Minibinder design against an Asp23/Gls24 family protein

The target is an Asp23/Gls24 family envelope stress response protein from Streptosporangiales, or possibly one domain of it: MIADRALACRGVARLSGGPFGTVATYLPGQRLTGVSADERDVEIAIVATLDRPLPQTADEVRSAVADLAGDRPVHVRVDDIIVEGT

The starting design is a 65-residue minibinder: QFRFRANLDADGDKTDVKEIKKLRRRLKRIYKEKAENGELSEEEAKIFEKALKNLQEWIDEQEKQ

The predicted pose of the binder on its target:
Amino acid sequence: MIADRALACRGVARLSGGPFGTVATYLPGQRLTGVSADERDVEIAIVATLDRPLPQTADEVRSAVADLAGDRPVHVRVDDIIVEGT
Amino acid sequence: QFRFRANLDADGDKTDVKEIKKLRRRLKRIYKEKAENGELSEEEAKIFEKALKNLQEWIDEQEKQ
């Protein structure tokens, strides 16, 4: 849900678990890397491209997940960047 | 094709501009080395230049606060 919304944003290449794999959500039978959500906040860790300004990408991620996050703040962390050719 | 560790918070209040500057400096050094070695196409050079510009704009935005 949240992970799918973030991955759909332009500028997000994939999700990341942070330096120690600690940004994750545990579900029955799976582990969602790159999303940590509790009653206080939502944290999303991404690998981003730099073909667009990163603050714009982060704003788009926050907007894309806002209805699922509710009143909780959404924190976006960029673990890696990718510079890629066409 | 080129992936770099960033470790950046994109939350405006928590973003450490020193870390953005370190990333930009590292990216610029790699760009110059590849250009000097003839390892960049014109397309790749444009992409590096755009990335460096986007990082500089982010630095400028953070320093305006």

The site centres on a target strand running from Val74 to Val83. Two short binder strands and their flanking loops, spanning Phe2 to Asp11, pair with it through backbone hydrogen bonds. The binder's two helices cover a neighbouring hydrophobic surface made of target Leu50, Pro53, Leu54, Pro55, Ile81 and Val83. Target Arg14, Arg62, His75, Arg77 and Asp80 supply charged and polar groups around the paired strands.

All structures and effects on binding here are computed, so they are plausible estimates rather than measurements. Each mutant is made from the best design so far, called the parent, and is compared with it.

1. The predicted affinity of the F4R/D9A mutant, set against the parent, comes out far behind. In the parent, Phe4 on the first binder strand pairs with the backbone of target Ile81 and rests against Ile81 and Val83, while Asp9 on the second forms a salt bridge with target Arg77. The mutant cannot be placed reliably on the target. A charge beside hydrophobic residues and a lost salt bridge are both possible causes, and this pair does not separate them.

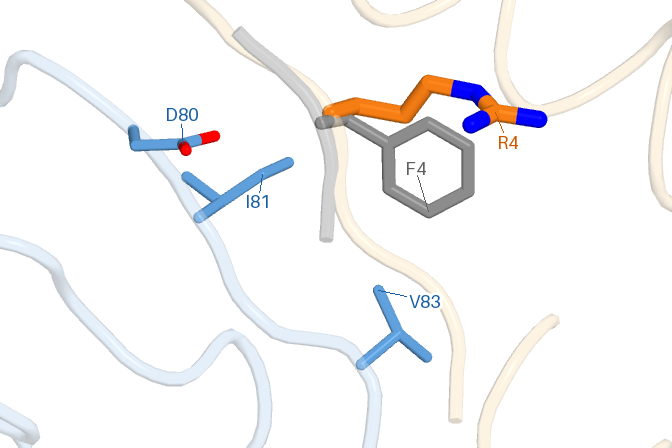
The F4R replacement, with the old side chain in gray, the new one in orange and target Asp80, Ile81 and Val83 in blue. These views use one predicted model apiece and draw its polar contacts as dashes; the text counts only contacts that most of the models share.

2. The L27W/K50N mutant is predicted to bind the target worse. On the first binder helix, Trp27 reaches target Leu50 and Ile81 as well as the Val83 that leucine touches. On the second, Asn50 gives up lysine's packing and hydrogen bond with target Asp51. Binder Phe2 and Phe4 also lose packing, and Asp11 loses its salt bridge to target Arg62. The large ring may crowd the nearby strand, but either replacement could be responsible.

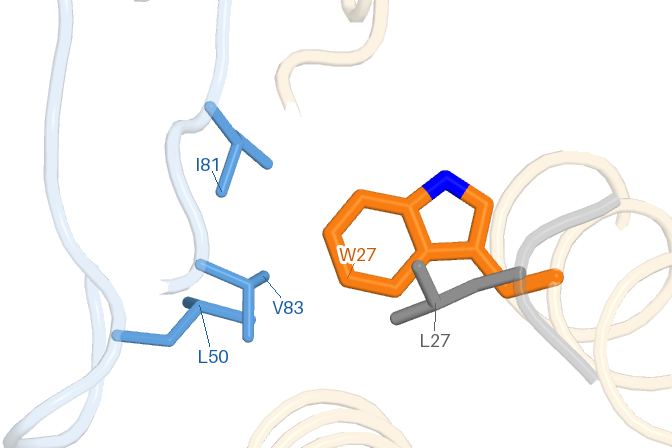
L27W beside target Leu50, Ile81 and Val83.

3. With the parent as the baseline, F4I leaves predicted affinity about level. Ile4 keeps the backbone hydrogen bond and packing with target Ile81, although neither it nor binder Phe2 now lies against target Val83. The aromatic ring at this strand position therefore seems dispensable. The starting design remains the parent.

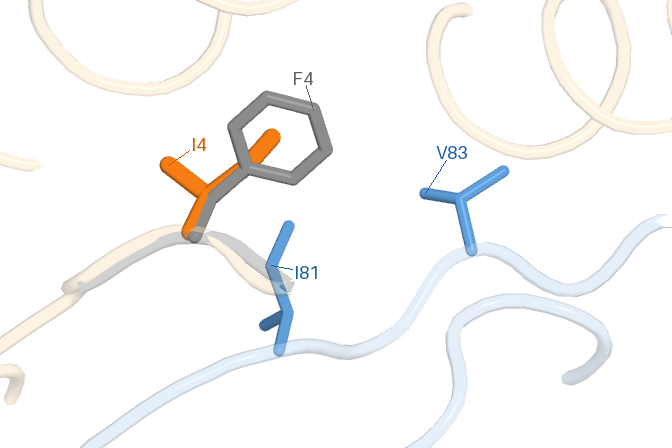
F4I with target Ile81 and Val83.

4. The computed affinity of Q1S/F4V comes out ahead of the parent's. The binder's first residue shifts its contact from target Glu84 to Ile82. Val4 retains the backbone bond to target Ile81 without phenylalanine's packing, and binder Leu27 and Ile47 both gain contact with target Leu50. A small, strand-favoring valine may let the helices settle differently, though the gain cannot be assigned to one replacement. This mutant becomes the parent.

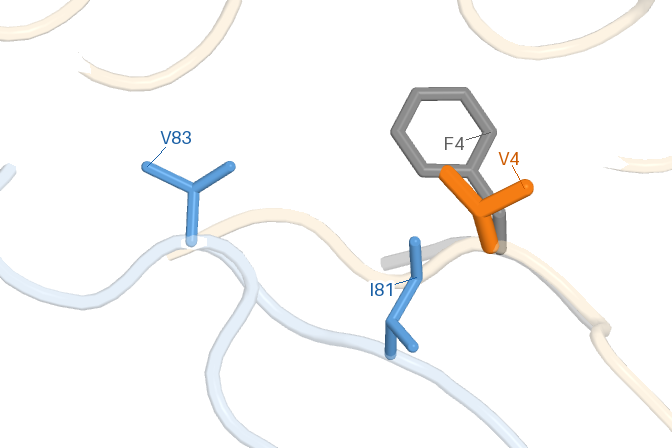
F4V with target Ile81 and Val83.

5. The D11R mutant is expected to bind the target worse. Asp11, in the loop after the second binder strand, forms a salt bridge with target Arg62 and hydrogen bonds with His75 and the backbone of Val76. Arg11 keeps only the packing against His75. Losing this polar network and bringing a positive charge near Arg62 probably account for the drop.

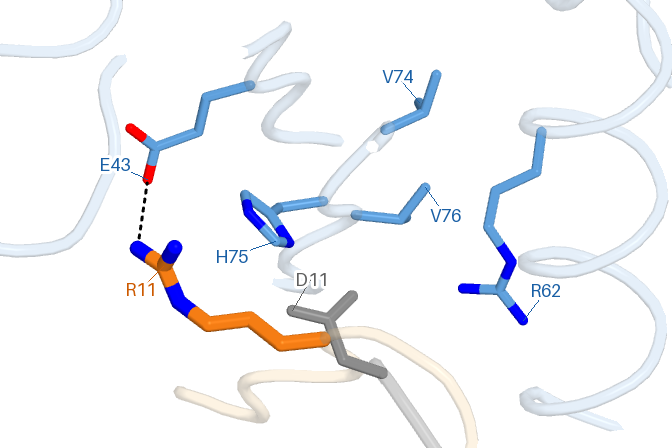
D11R among target residues including Arg62, His75 and Val76.

6. Relative to the parent, L23F/E43S keeps modelled affinity near baseline. Phe23, on the first binder helix, lies against target Ile81 as leucine does. On the second helix, Ser43 touches and hydrogen bonds to target Thr86, where glutamate has no lasting contact. Binder Ala6 and Leu27 lose contact with target Val78 and Ile81, respectively, so gains and losses may cancel. Neither replacement is kept.

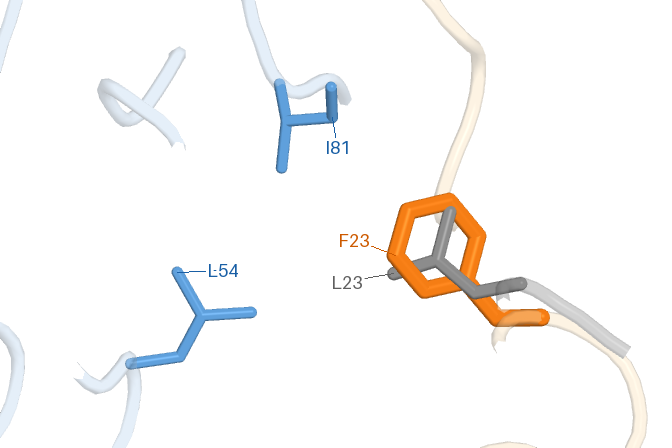
L23F near target Leu54 and Ile81.

7. Set against the parent, S1W/L8F comes out far behind in predicted affinity. Trp1 touches target Glu84 in place of Ile82. Phe8, on the second binder strand, keeps the backbone bond to target Val78 and adds packing against Leu54 and Val78. The helix contacts rearrange, with binder Leu27 and Ile47 both leaving target Leu50. That shift may outweigh the added packing, but it cannot be traced to either ring alone.

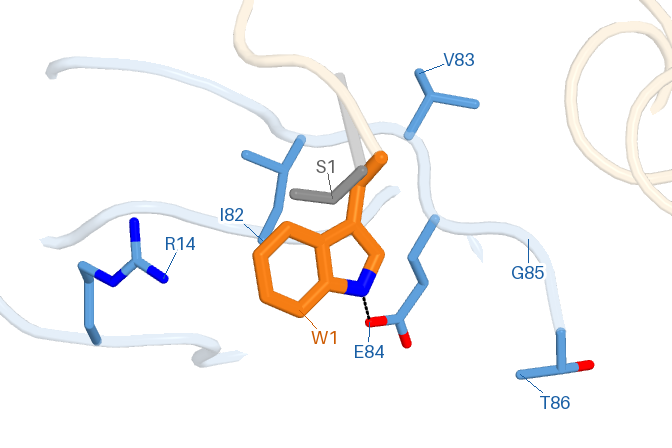
S1W with target Arg14 and the stretch from Ile82 to Thr86.

8. The L23Y mutant is predicted to bind the target far worse. Binder Leu23 rests on target Ile81 in the parent, whereas the mutant has no dependable bound arrangement. Since phenylalanine is accommodated here in mutant 6, the likely problem is tyrosine's hydroxyl, which adds length and is costly to bury without a hydrogen-bond partner.

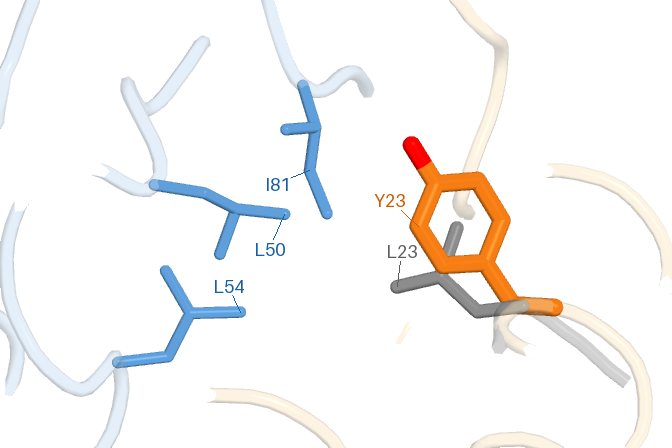
L23Y near target Leu50, Leu54 and Ile81.

9. With the parent as the baseline, F2V/L8W leaves computed affinity about unchanged. Both strand positions keep their backbone bonds. Val2 loses phenylalanine's packing against target Val83, while Trp8 spreads over target Leu54, Pro55, Ala58 and Val78. Binder Leu27 and Ile47 again leave target Leu50, so neither that loss nor bulk at position 8 is enough to explain mutant 7. The parent stays.

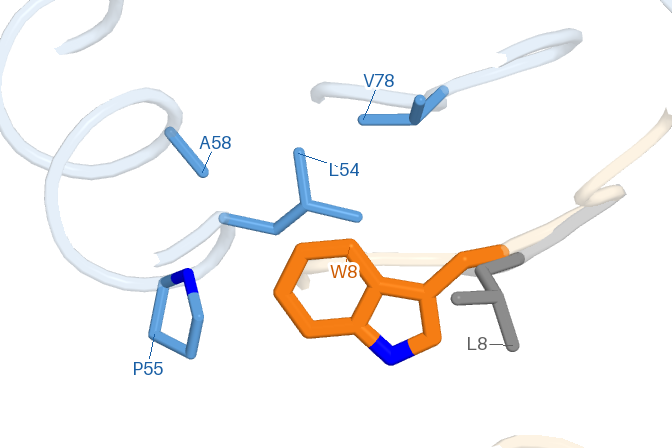
L8W with target Leu54, Pro55, Ala58 and Val78.

10. The predicted affinity of the D13G mutant comes out about even with the parent's. Neither aspartate nor glycine at this binder loop position makes a persistent contact with the target. Nearby Asp11 loses its salt bridge to target Arg62 at no apparent cost, which suggests that its value goes beyond that charge pair. D13G is not carried forward.

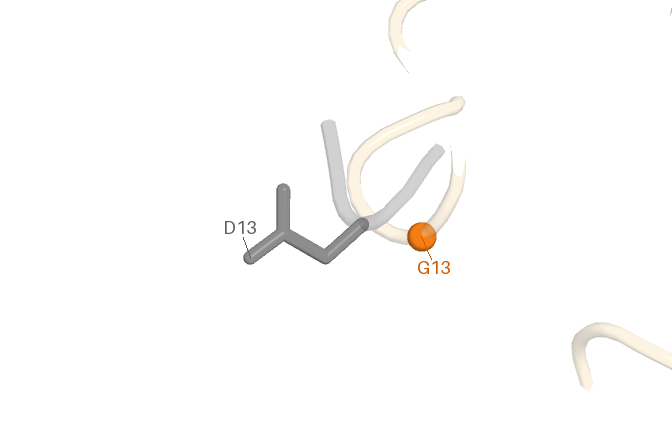
D13G, with no target residue close enough to be drawn.

11. The E43S mutant is expected to bind about as well as the parent. Made alone, this replacement on the second binder helix forms no stable contact, and the bonds to target Thr86 seen in mutant 6 do not recur. The target's terminal residue is probably an unreliable anchor. The binder keeps Glu43.

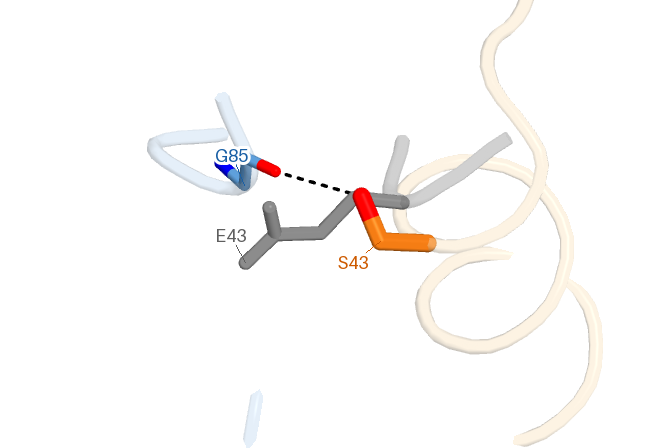
E43S near target Gly85.

12. Compared with the parent, D9I holds predicted affinity at about baseline. On the second binder strand, the salt bridge from Asp9 to target Arg77 gives way to packing between Ile9 and the same arginine. Isoleucine suits a strand and can lie along arginine's aliphatic stem, so it may compensate, or the bridge may simply contribute little. The parent is unchanged.

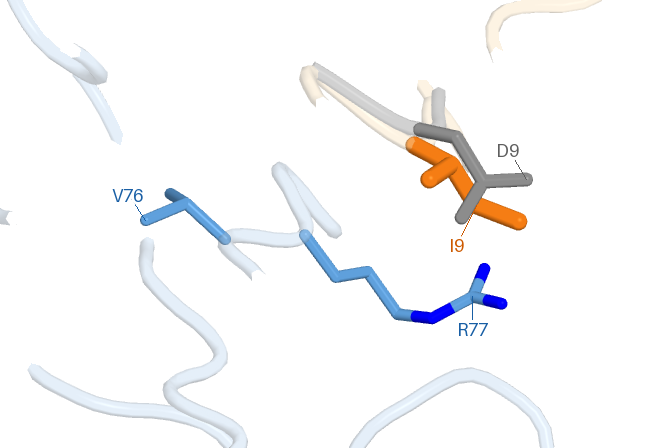
D9I beside target Val76 and Arg77.

13. The modelled affinity of L8Y/D9N, set against the parent, comes out far behind. Tyr8 adds packing against target Leu54 and Val78, but Asn9 only grazes Val76 and Arg77. Binder positions 9 and 11 both lose their salt bridges. Each bridge has been lost before without harm, so the cause may be their joint loss or a tyrosine hydroxyl in hydrophobic surroundings.

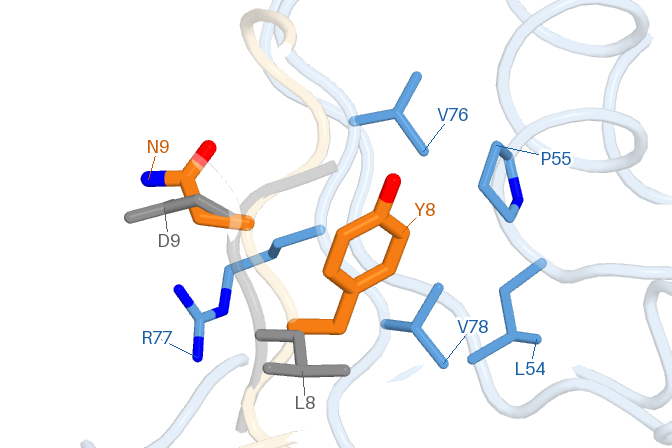
L8Y/D9N with target Leu54, Pro55, Val76, Arg77 and Val78.

14. The S1Y/D11N mutant is predicted to bind the target worse. Tyr1 keeps the contact with target Ile82 and adds Glu84. Asn11 still rests against target His75 and bonds to the Val76 backbone, but lacks the hydrogen bond to His75 and the salt bridge to Arg62. This fits a preference for a carboxylate over a similarly sized amide, although Tyr1 may share the cost.

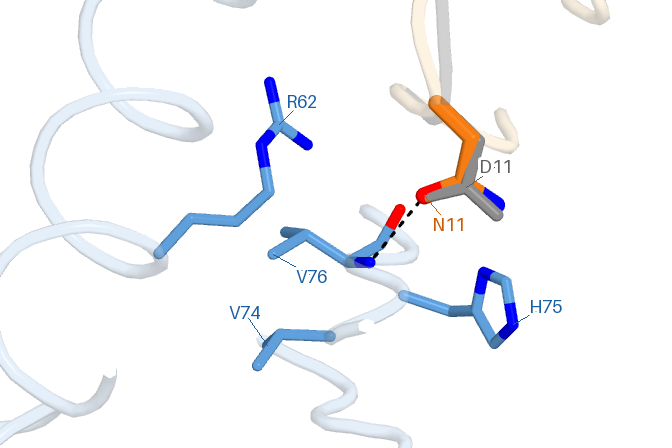
D11N with target Arg62, Val74, His75 and Val76.

15. With the parent as the baseline, D11Q/L23I sharply lowers predicted affinity. The longer, neutral Gln11 still hydrogen bonds to target His75 but loses Arg62 and the Val76 backbone. Ile23, branched close to the helix backbone, makes only glancing contact with target Ile81, and binder Leu27 comes away from target Leu50 and Ile81. Weakening polar and hydrophobic contacts together may explain the size of the drop.

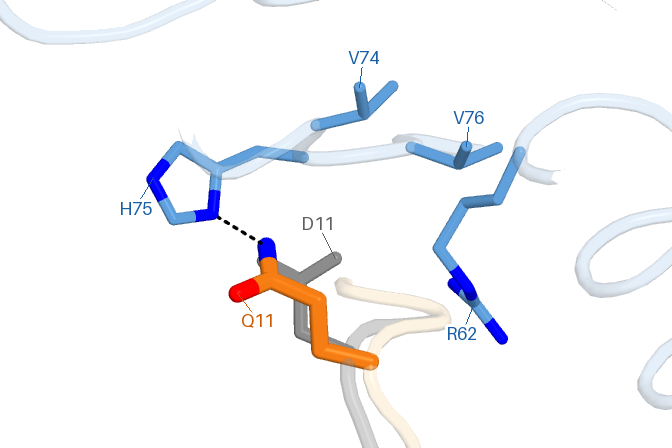
D11Q with target Arg62, Val74, His75 and Val76.

16. In computed affinity, the A10L mutant comes out about even with the parent. Leu10, in the loop after the second binder strand, preserves alanine's backbone bonds to target Arg62 and Val76 and reaches Leu54, Pro55, Ala58 and Val78. Binder Asp11 loses its salt bridge and binder Asn54 leaves target Pro53, which may offset the extra hydrophobic contact. Ala10 stays.

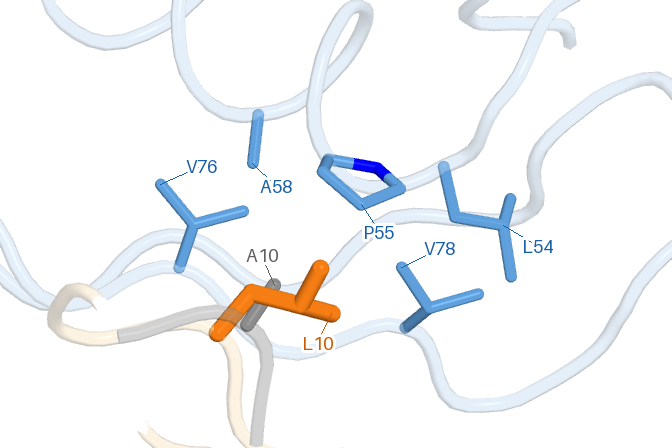
A10L among target Leu54, Pro55, Ala58, Val76 and Val78.

17. The V4H/L8Y mutant is expected to bind the target far worse. In the parent, Val4 and Leu8 pair with the backbones of target Ile81 and Val78, respectively. The mutant yields no trustworthy complex, so its contacts cannot explain the result. Placing a partly polar ring on each binder strand may disrupt the pairing, and either could be enough.

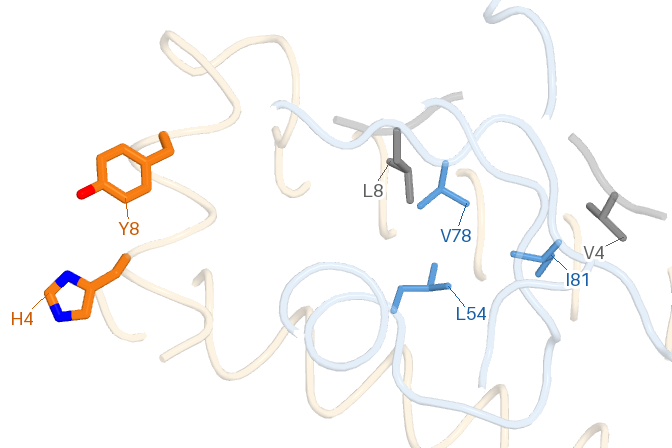
V4H/L8Y laid onto the parent's pose, with target Leu54, Val78 and Ile81.

18. Relative to the parent, R3L raises predicted affinity for the target. Arg3, on the first binder strand, forms a salt bridge with target Asp80 but also sits near the positive charge of target Arg14. Leu3 gives up the bridge and lies against Asp80 and Ile82. Relief of the repulsion, together with nonpolar contact at Ile82, probably outweighs the lost charge pair. The replacement is kept.

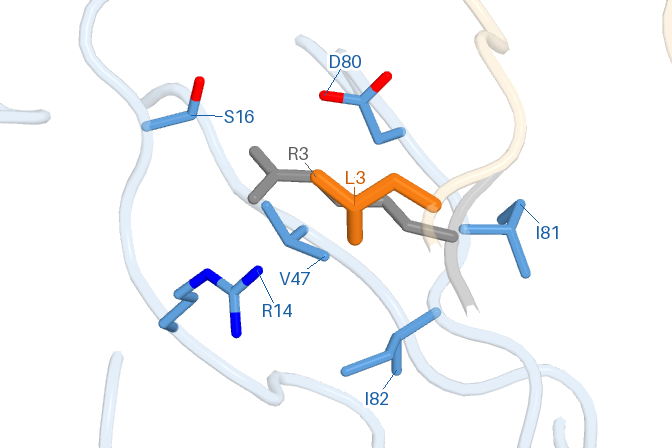
R3L with target residues including Arg14, Asp80 and Ile82.

The best design overall is Q1S/R3L/F4V, which has a confidently modelled interface and is predicted to bind far better than the starting design: SFLVRANLDADGDKTDVKEIKKLRRRLKRIYKEKAENGELSEEEAKIFEKALKNLQEWIDEQEKQ

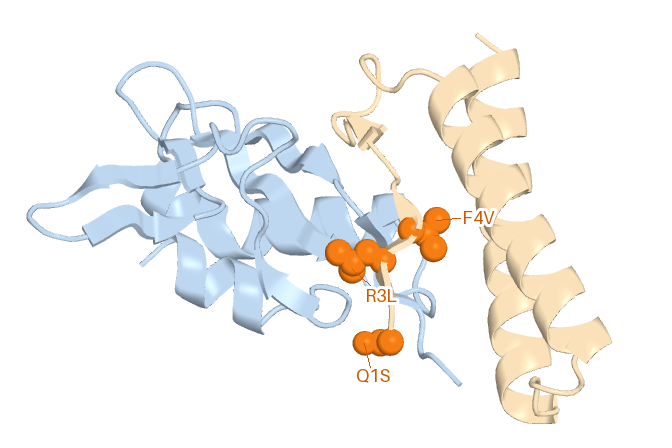
The whole final complex, with the target in pale blue, the binder in pale orange and the side chains that differ from the start as orange spheres.

The predictions favor a binder whose backbone pairs with the target strand from Val76 to Val83, through binder positions 2, 4, 6, 7, 8 and 10. On the first strand they favor modest nonpolar side chains: leucine at position 3, next to target Arg14 and Ile82, and valine at position 4, whose advantage is seen only together with Ser1. At position 11 they favor aspartate, which can engage target Arg62, His75 and the Val76 backbone at once. On the helices, the best design uses Leu23 to cover target Ile81; Leu27, Ile47, Phe48 and Ala51 to surround target Leu50; and Trp58 to cover target Leu54 and Pro55. Of these helix positions, only 23 and 27 are varied here.

The predictions argue against arginine at positions 3 and 11 and tyrosine at position 23. Arginine or histidine at position 4, tyrosine or phenylalanine at position 8, aromatics at position 1, amides at position 11 and tryptophan at position 27 also look unfavorable, though each is seen only in double mutants. Positions 9, 13 and 43 can each give up their negative charge at little predicted cost, while extra packing from positions 8 and 10 brings no predicted gain in the mutants tried.